# Substitutions in a nanobody designed against a Helicobacter DUF2147 domain-containing protein

Target sequence: MKKVLFLMIATLSLRAVDVDGFYKVPNFLMYKGAYVYAFNYHGQMLAYGVANLNNTPAKKDTCNPNKKLRTRSDKGVIFLKDLRISNTKLEGGISYNFQDCFQYYTKGEILQNGDLKLTFSLDSTFVFAKSVIWHRLSESEIKELHLEPFSFDEVIKTLQDK

Starting nanobody, numbered sequentially along the chain: QVQLQQSGGGLVQAGGSLRLSCAASGRTFSSYSFGWFRQAPGKEREFVGGINGDLNTTTYADSVRGRFTISRDDAKATVYLQMNSLKPEDTAVYYCATDDRSYSVTTLSGRLIWGQGTQVTVSS

A model of the two together, with the target as the first chain:
């Protein structure tokens, strides 16, 4: 009686890192941080702010170049878009900073621990770019902070704002 | 505030080489980014190339790629532009620049600290 040896070959599955979740944006230079929600939307990373770090209230987008957008909240509005997800790389993005009302070229990398290393530049050369680590929040951190995503339907409407 | 002192430059025949220097003073060098720019008479200032100190990357304009090389010496707080295979169209005033670590200014040029400029003239 020959036993058929089932060789269990562990298949190495390369899975794309799930980017969907809450992240802590730290204070950086003179910019105040925030809690943000980032998610995959048709192969691109989008993000919007959900709360300030110290429970201070949301502010209005008062210095936006478009006068029609100056009354909108700085929370629940897509500020990071066009950022293509390719394996662990994030490329070709644009971010709007509510605190200085500028757009930045944006690229980045998904780190092994699930954090994001994002790189922001005023120009496409990235010579004077700065990098920031967005810390991915755990389920316990999300619960302790009482973070909830905004309505997807309401958030995605802001993607059409100019 | 950091100050940038440029040196090098001059007159050279086409096909020749020059090395420009940009010495930084007043603060820690290794974490800053440095860019080289040039301005020919009657033209806008244009990007030549640069080093990002945070990303450890080097970038060149297409017009100089393969001919120019940027390097730095952290001990001397100096950035270099080695210019090889020079052409008459490389004739310009060359500027080095570094960031001031502030995002409070409204334009890229307002965020940079500039060297005094160095003339490069390439004769045919």

All structures and effects on binding described here were computed rather than measured.

## CDR2 and the CDR3 loop

When G50V+S104P was introduced into the starting nanobody, the first parent, predicted binding declined sharply. G50 in CDR2 had only grazed target V127, and S104 in CDR3 target M30. The variant could not be placed reliably on the target and was dropped. Valine may have crowded the interface, or proline distorted the loop.

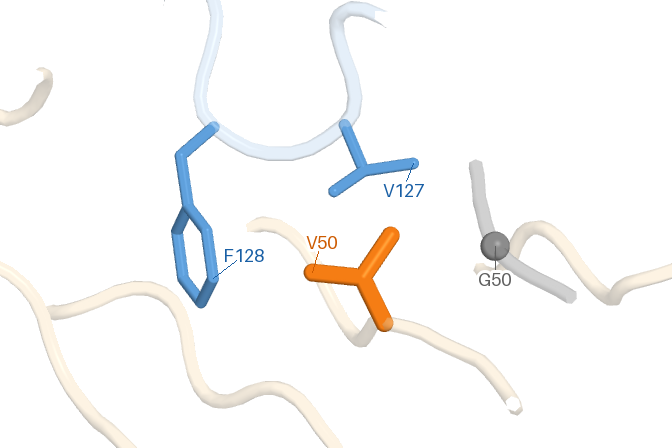
G50V beside target V127 and F128, with the old side chain gray, the new one orange and target residues blue. Dashes in these pictures mark polar contacts in a single prediction; a bond that most other predictions lack is treated as absent in the text.

The predicted affinity of Y103T+T106S, both in CDR3, was essentially unaltered, so the parent stood. The small threonine lost the tyrosine's contact with target L29, while S106, like T106, made only glancing contact. Nearby binder residues T107, L108 and S109 settled against target M30, L29 and F102, respectively, which may have compensated.

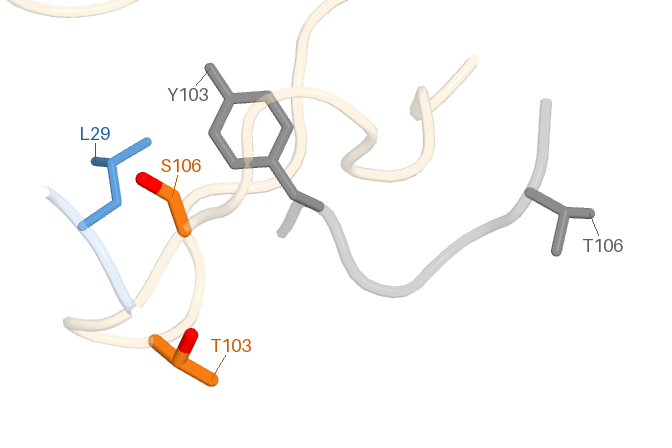
Y103T+T106S near target L29, with the parent laid onto the new pose.

N52M+Y103K was classified as strongly affinity-reducing in the prediction and was discarded. N52 in CDR2 had hydrogen-bonded to the backbone of target F126, V127 and A129, and Y103 had rested on target L29. No dependable binding mode emerged. Since Y103T had been tolerated, the likelier cause was methionine, which lacks asparagine's hydrogen-bonding amide.

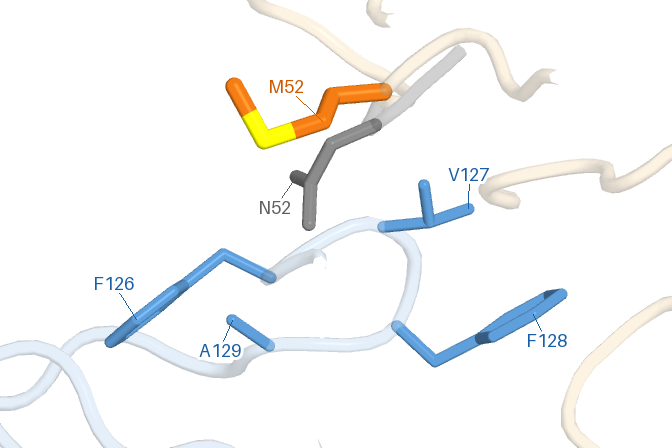
N52M beside target F126, V127, F128 and A129, with the variant laid onto the parent's pose.

Y103R+L108E, both in CDR3, yielded a predicted binder equivalent to the parent and was not retained. R103 merely brushed target M30, whereas E108 lay against target F102, replacing leucine's faint contact with target L122 and F128. In CDR2, D54 gained packing with target K130 and L55 lost target T119, changes that may have offset each other.

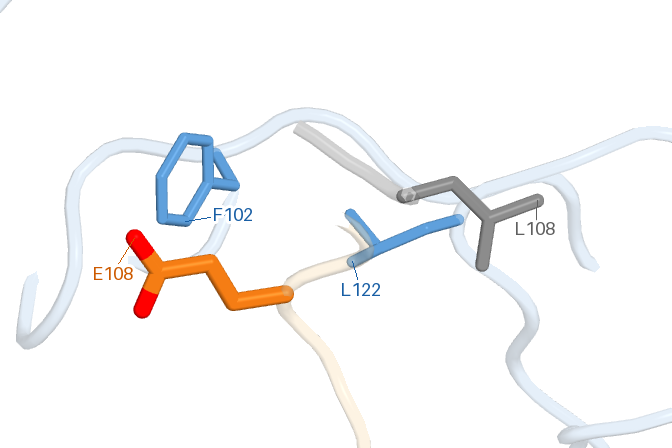
L108E near target F102 and L122, with the parent laid onto the new pose.

With G50R+V105Y, predicted binding fell steeply, and the parent was kept. G50 had lain near target V127, while V105 in CDR3 had no consistent partner. As with G50V, the complex could not be modelled with confidence, suggesting little room at position 50, although neither substitution was tested alone.

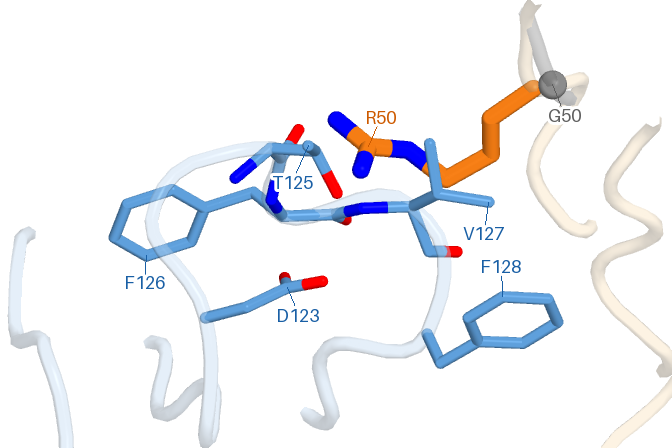
G50R near target D123 and T125 to F128, with the variant laid onto the parent's pose.

## Residues around target V127 to S131

Predicted affinity was greatly improved for the CDR3 pair R101F+S104K, which became the parent. R101 had held a positive charge close to target K130. Phenylalanine removed that likely repulsion and instead lay against target L29 and K130, whose long aliphatic stem suits an aromatic neighbour. K104 had no stable partner, so F101 was the more plausible contributor, though it was not isolated. Binder R111 also gained a salt bridge to target D100, while D99 lost its bridge to target K130 and N52 its bond to target F126.

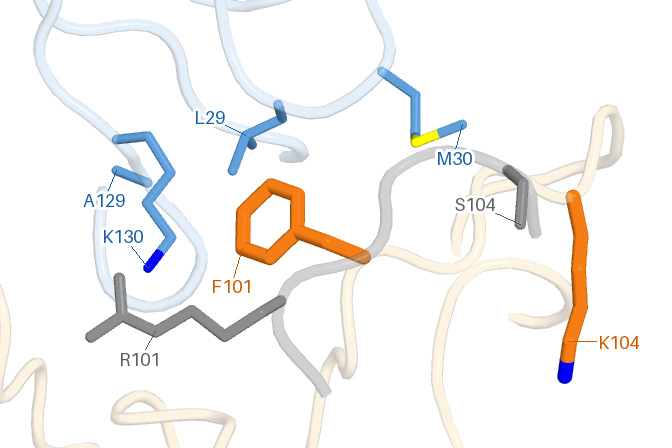
R101F+S104K with target L29, M30, A129 and K130.

S33M+T59Y was predicted to be strongly affinity-reducing and was set aside. S33 in CDR1 had hydrogen-bonded to the backbone of target V127. Methionine reached target F128, A129 and K130 but lost that bond, and Y59 in CDR2 made fuller contact than threonine, against target F126 and V127. The added packing apparently did not offset the missing bond and the CDR3 contacts lost with target Y31 and D123.

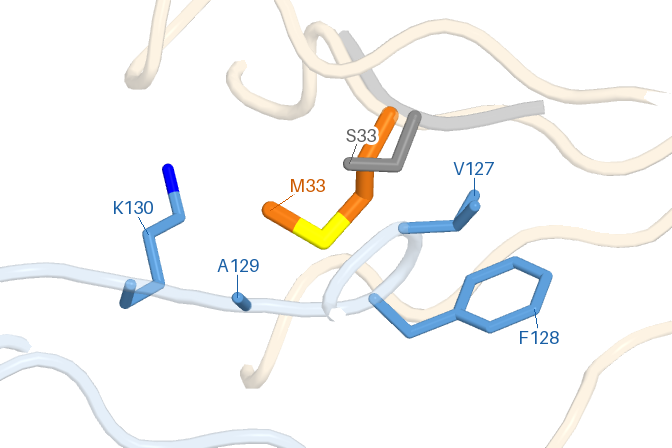
S33M with target V127, F128, A129 and K130.

D54E+V105S yielded a tighter predicted binder and replaced the parent. In CDR2, glutamate preserved aspartate's packing and salt bridge with target K130 and added a hydrogen bond to the backbone of target S131, plausibly through its longer reach. S105 only skimmed target F102, so the contacts pointed to E54 without separating the two effects.

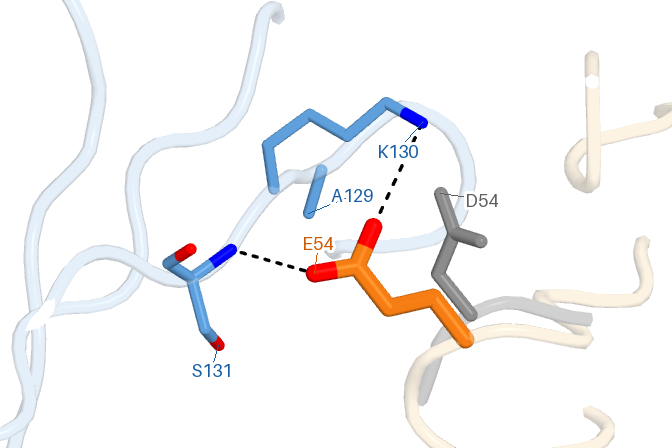
D54E with target A129, K130 and S131.

When F34N+L55F was introduced, predicted binding held steady, and the parent was unchanged. Position 34 in CDR1 remained marginal to target V127 and F128. In CDR2, F55 pressed against target T119, K130 and S131, where leucine had made only light contact. The contacts did not explain why this brought no gain.

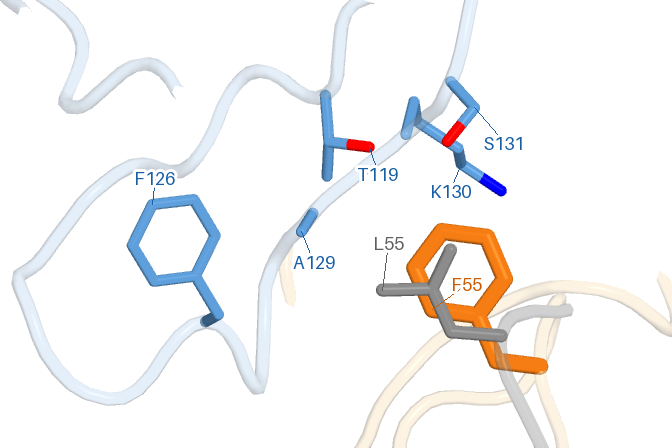
L55F with target T119, F126, A129, K130 and S131.

Predicted affinity was severely compromised for S33W+L108M, which was not carried forward. Tryptophan spread across target L122, V127, F128 and A129 but, like methionine at this position, gave up the bond to the V127 backbone. M108 kept target D123 and exchanged L122 for F128. Despite some gains elsewhere, binder F47 and N52 lost packing with target T125 and V127, respectively, consistent with a bulky residue 33 disturbing the fit.

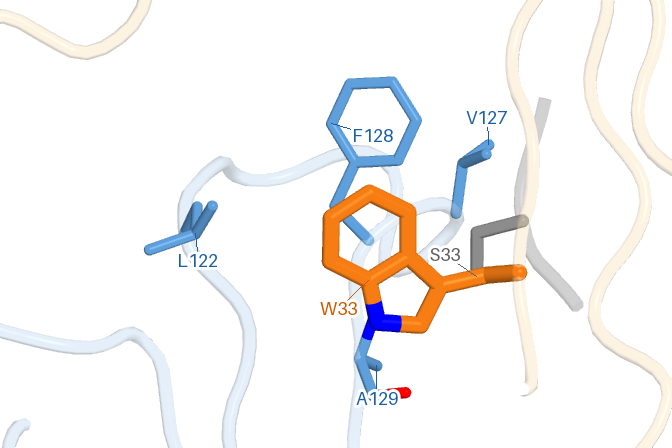
S33W with target L122, V127, F128 and A129.

N52V+D99V was classed as markedly affinity-reducing by the calculation and was rejected. V52 still touched target V127 but could not make asparagine's hydrogen bonds to the backbone of target V127 and A129. V99 in CDR3 retained target F128 and added L122, while E54 lost its bond to target S131. Together with N52M, this suggested that position 52 needed its polar amide.

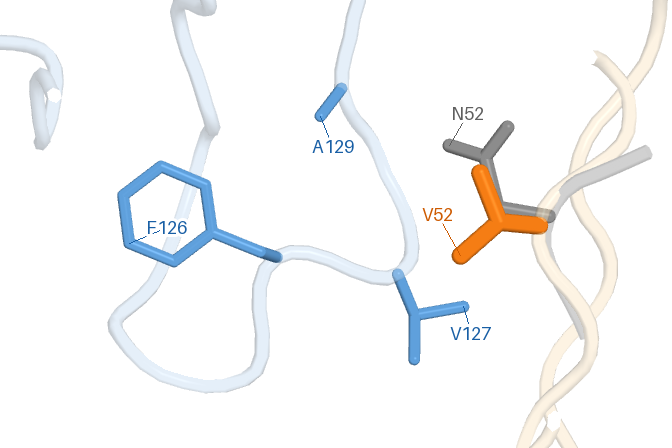
N52V with target F126, V127 and A129.

## CDR3 and the flanking loops

S30Y+A97H gave a much looser predicted binder, leaving the parent in place. S30 in CDR1 had been at the fringe of target K130, and A97, at the base of CDR3, at the fringe of target F128. The variant had no credible docked arrangement. Either larger side chain might have clashed, but the contacts could not show which.

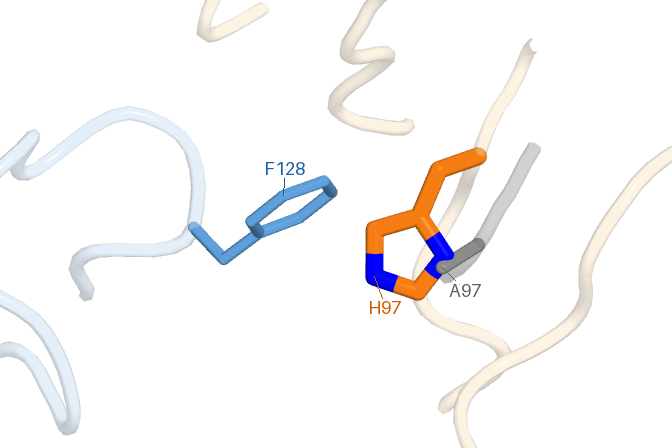
A97H beside target F128.

On introduction of S105W+L108G into CDR3, predicted binding dropped substantially, and the variant was abandoned. Tryptophan only grazed target Q99 and D100, much as serine had grazed target F102. Glycine forfeited leucine's packing with target L122 and D123, and Y103 lost target Y31. The lost packing may have mattered in this parent, although L108E had been tolerated in the starting design.

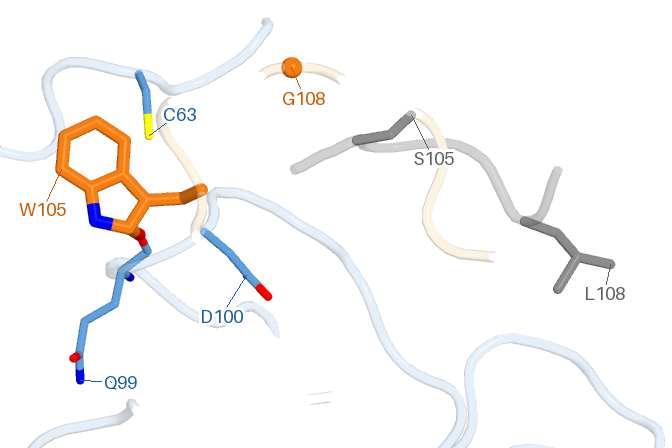
S105W+L108G with target C63, Q99 and D100, the parent laid onto the new pose.

Predicted affinity for the CDR2 pair E54N+L55Y was heavily compromised, and the parent was retained. Neutral asparagine lost both the salt bridge to target K130 and the bond to the backbone of target S131. Y55 hydrogen-bonded to target T119 and S131, but N52 and Y103 lost packing. Because an aromatic residue 55 had been tolerated earlier, removal of the negative charge was the more probable cause.

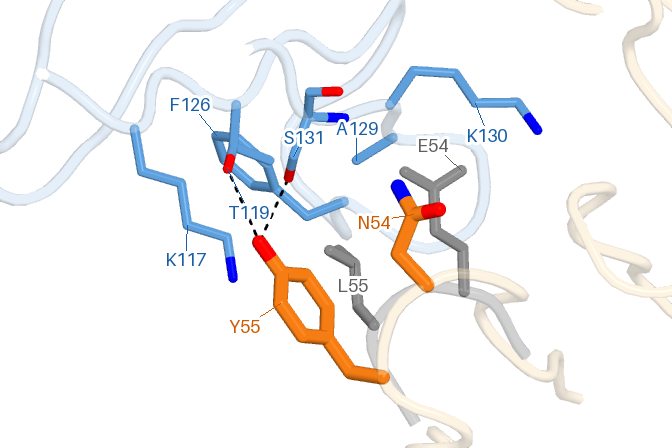
E54N+L55Y with target K117, T119, F126, A129, K130 and S131.

Y103R+S109E, both in CDR3, was predicted to be affinity-enhancing and became the parent. Arginine relinquished tyrosine's contacts with target M30 and Y31, and neither R103 nor E109 touched the target consistently. Elsewhere, D99 gained packing with target L122, and R111 hydrogen-bonded to target Y31 while leaving target F102. Direct contacts did not explain the gain, which may have reflected a repositioned loop.

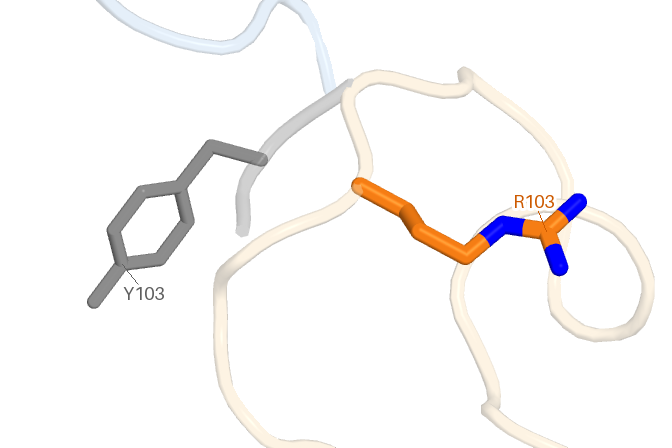
Y103R, with the parent laid onto the new pose and no target residue close enough to be drawn.

## The assembled interface

The best design combined D54E+R101F+Y103R+S104K+V105S+S109E. It was predicted to bind far better than the starting nanobody, with a confidently modelled interface.

Final sequence: QVQLQQSGGGLVQAGGSLRLSCAASGRTFSSYSFGWFRQAPGKEREFVGGINGELNTTTYADSVRGRFTISRDDAKATVYLQMNSLKPEDTAVYYCATDDFSRKSTTLEGRLIWGQGTQVTVSS

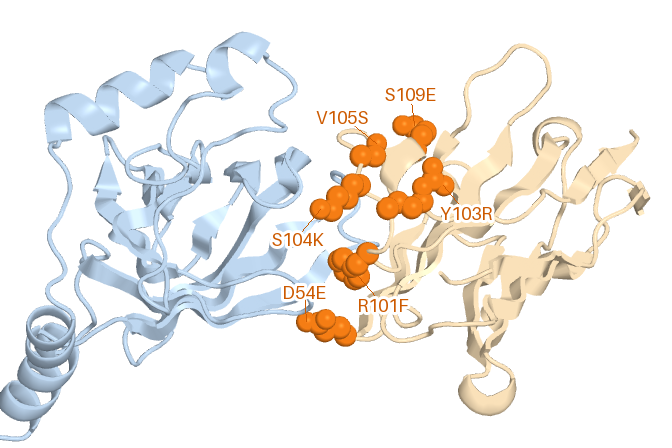
The final complex, with the target pale blue, the binder pale orange and side chains that differ from the start as orange spheres.

The predictions favored a binder built around target V127 to S131. Small, polar S33 and the amide of N52 bonded to the target backbone there, while binder F37 and L112 covered target F128, and F47 covered target T125 and V127. Target K130 was best served by an acidic residue at binder position 54, preferably glutamate, and an aromatic rather than a positive one at 101, where phenylalanine also met target L29 and M30. In CDR3, L108 supplied packing with target L122 and D123, and R111 a salt bridge to target D100 and hydrogen bonds to target Y31 and Y104. Binder position 103 did not need to be aromatic.

The predictions disfavored variants with bulky hydrophobic residues at binder position 33, nonpolar residues at 52, a neutral residue at 54, or larger residues at 50 and at the 30 and 97 pair. Because substitutions were always paired, these preferences remained inferences, but added packing repeatedly failed to make up for lost hydrogen bonds to the target backbone.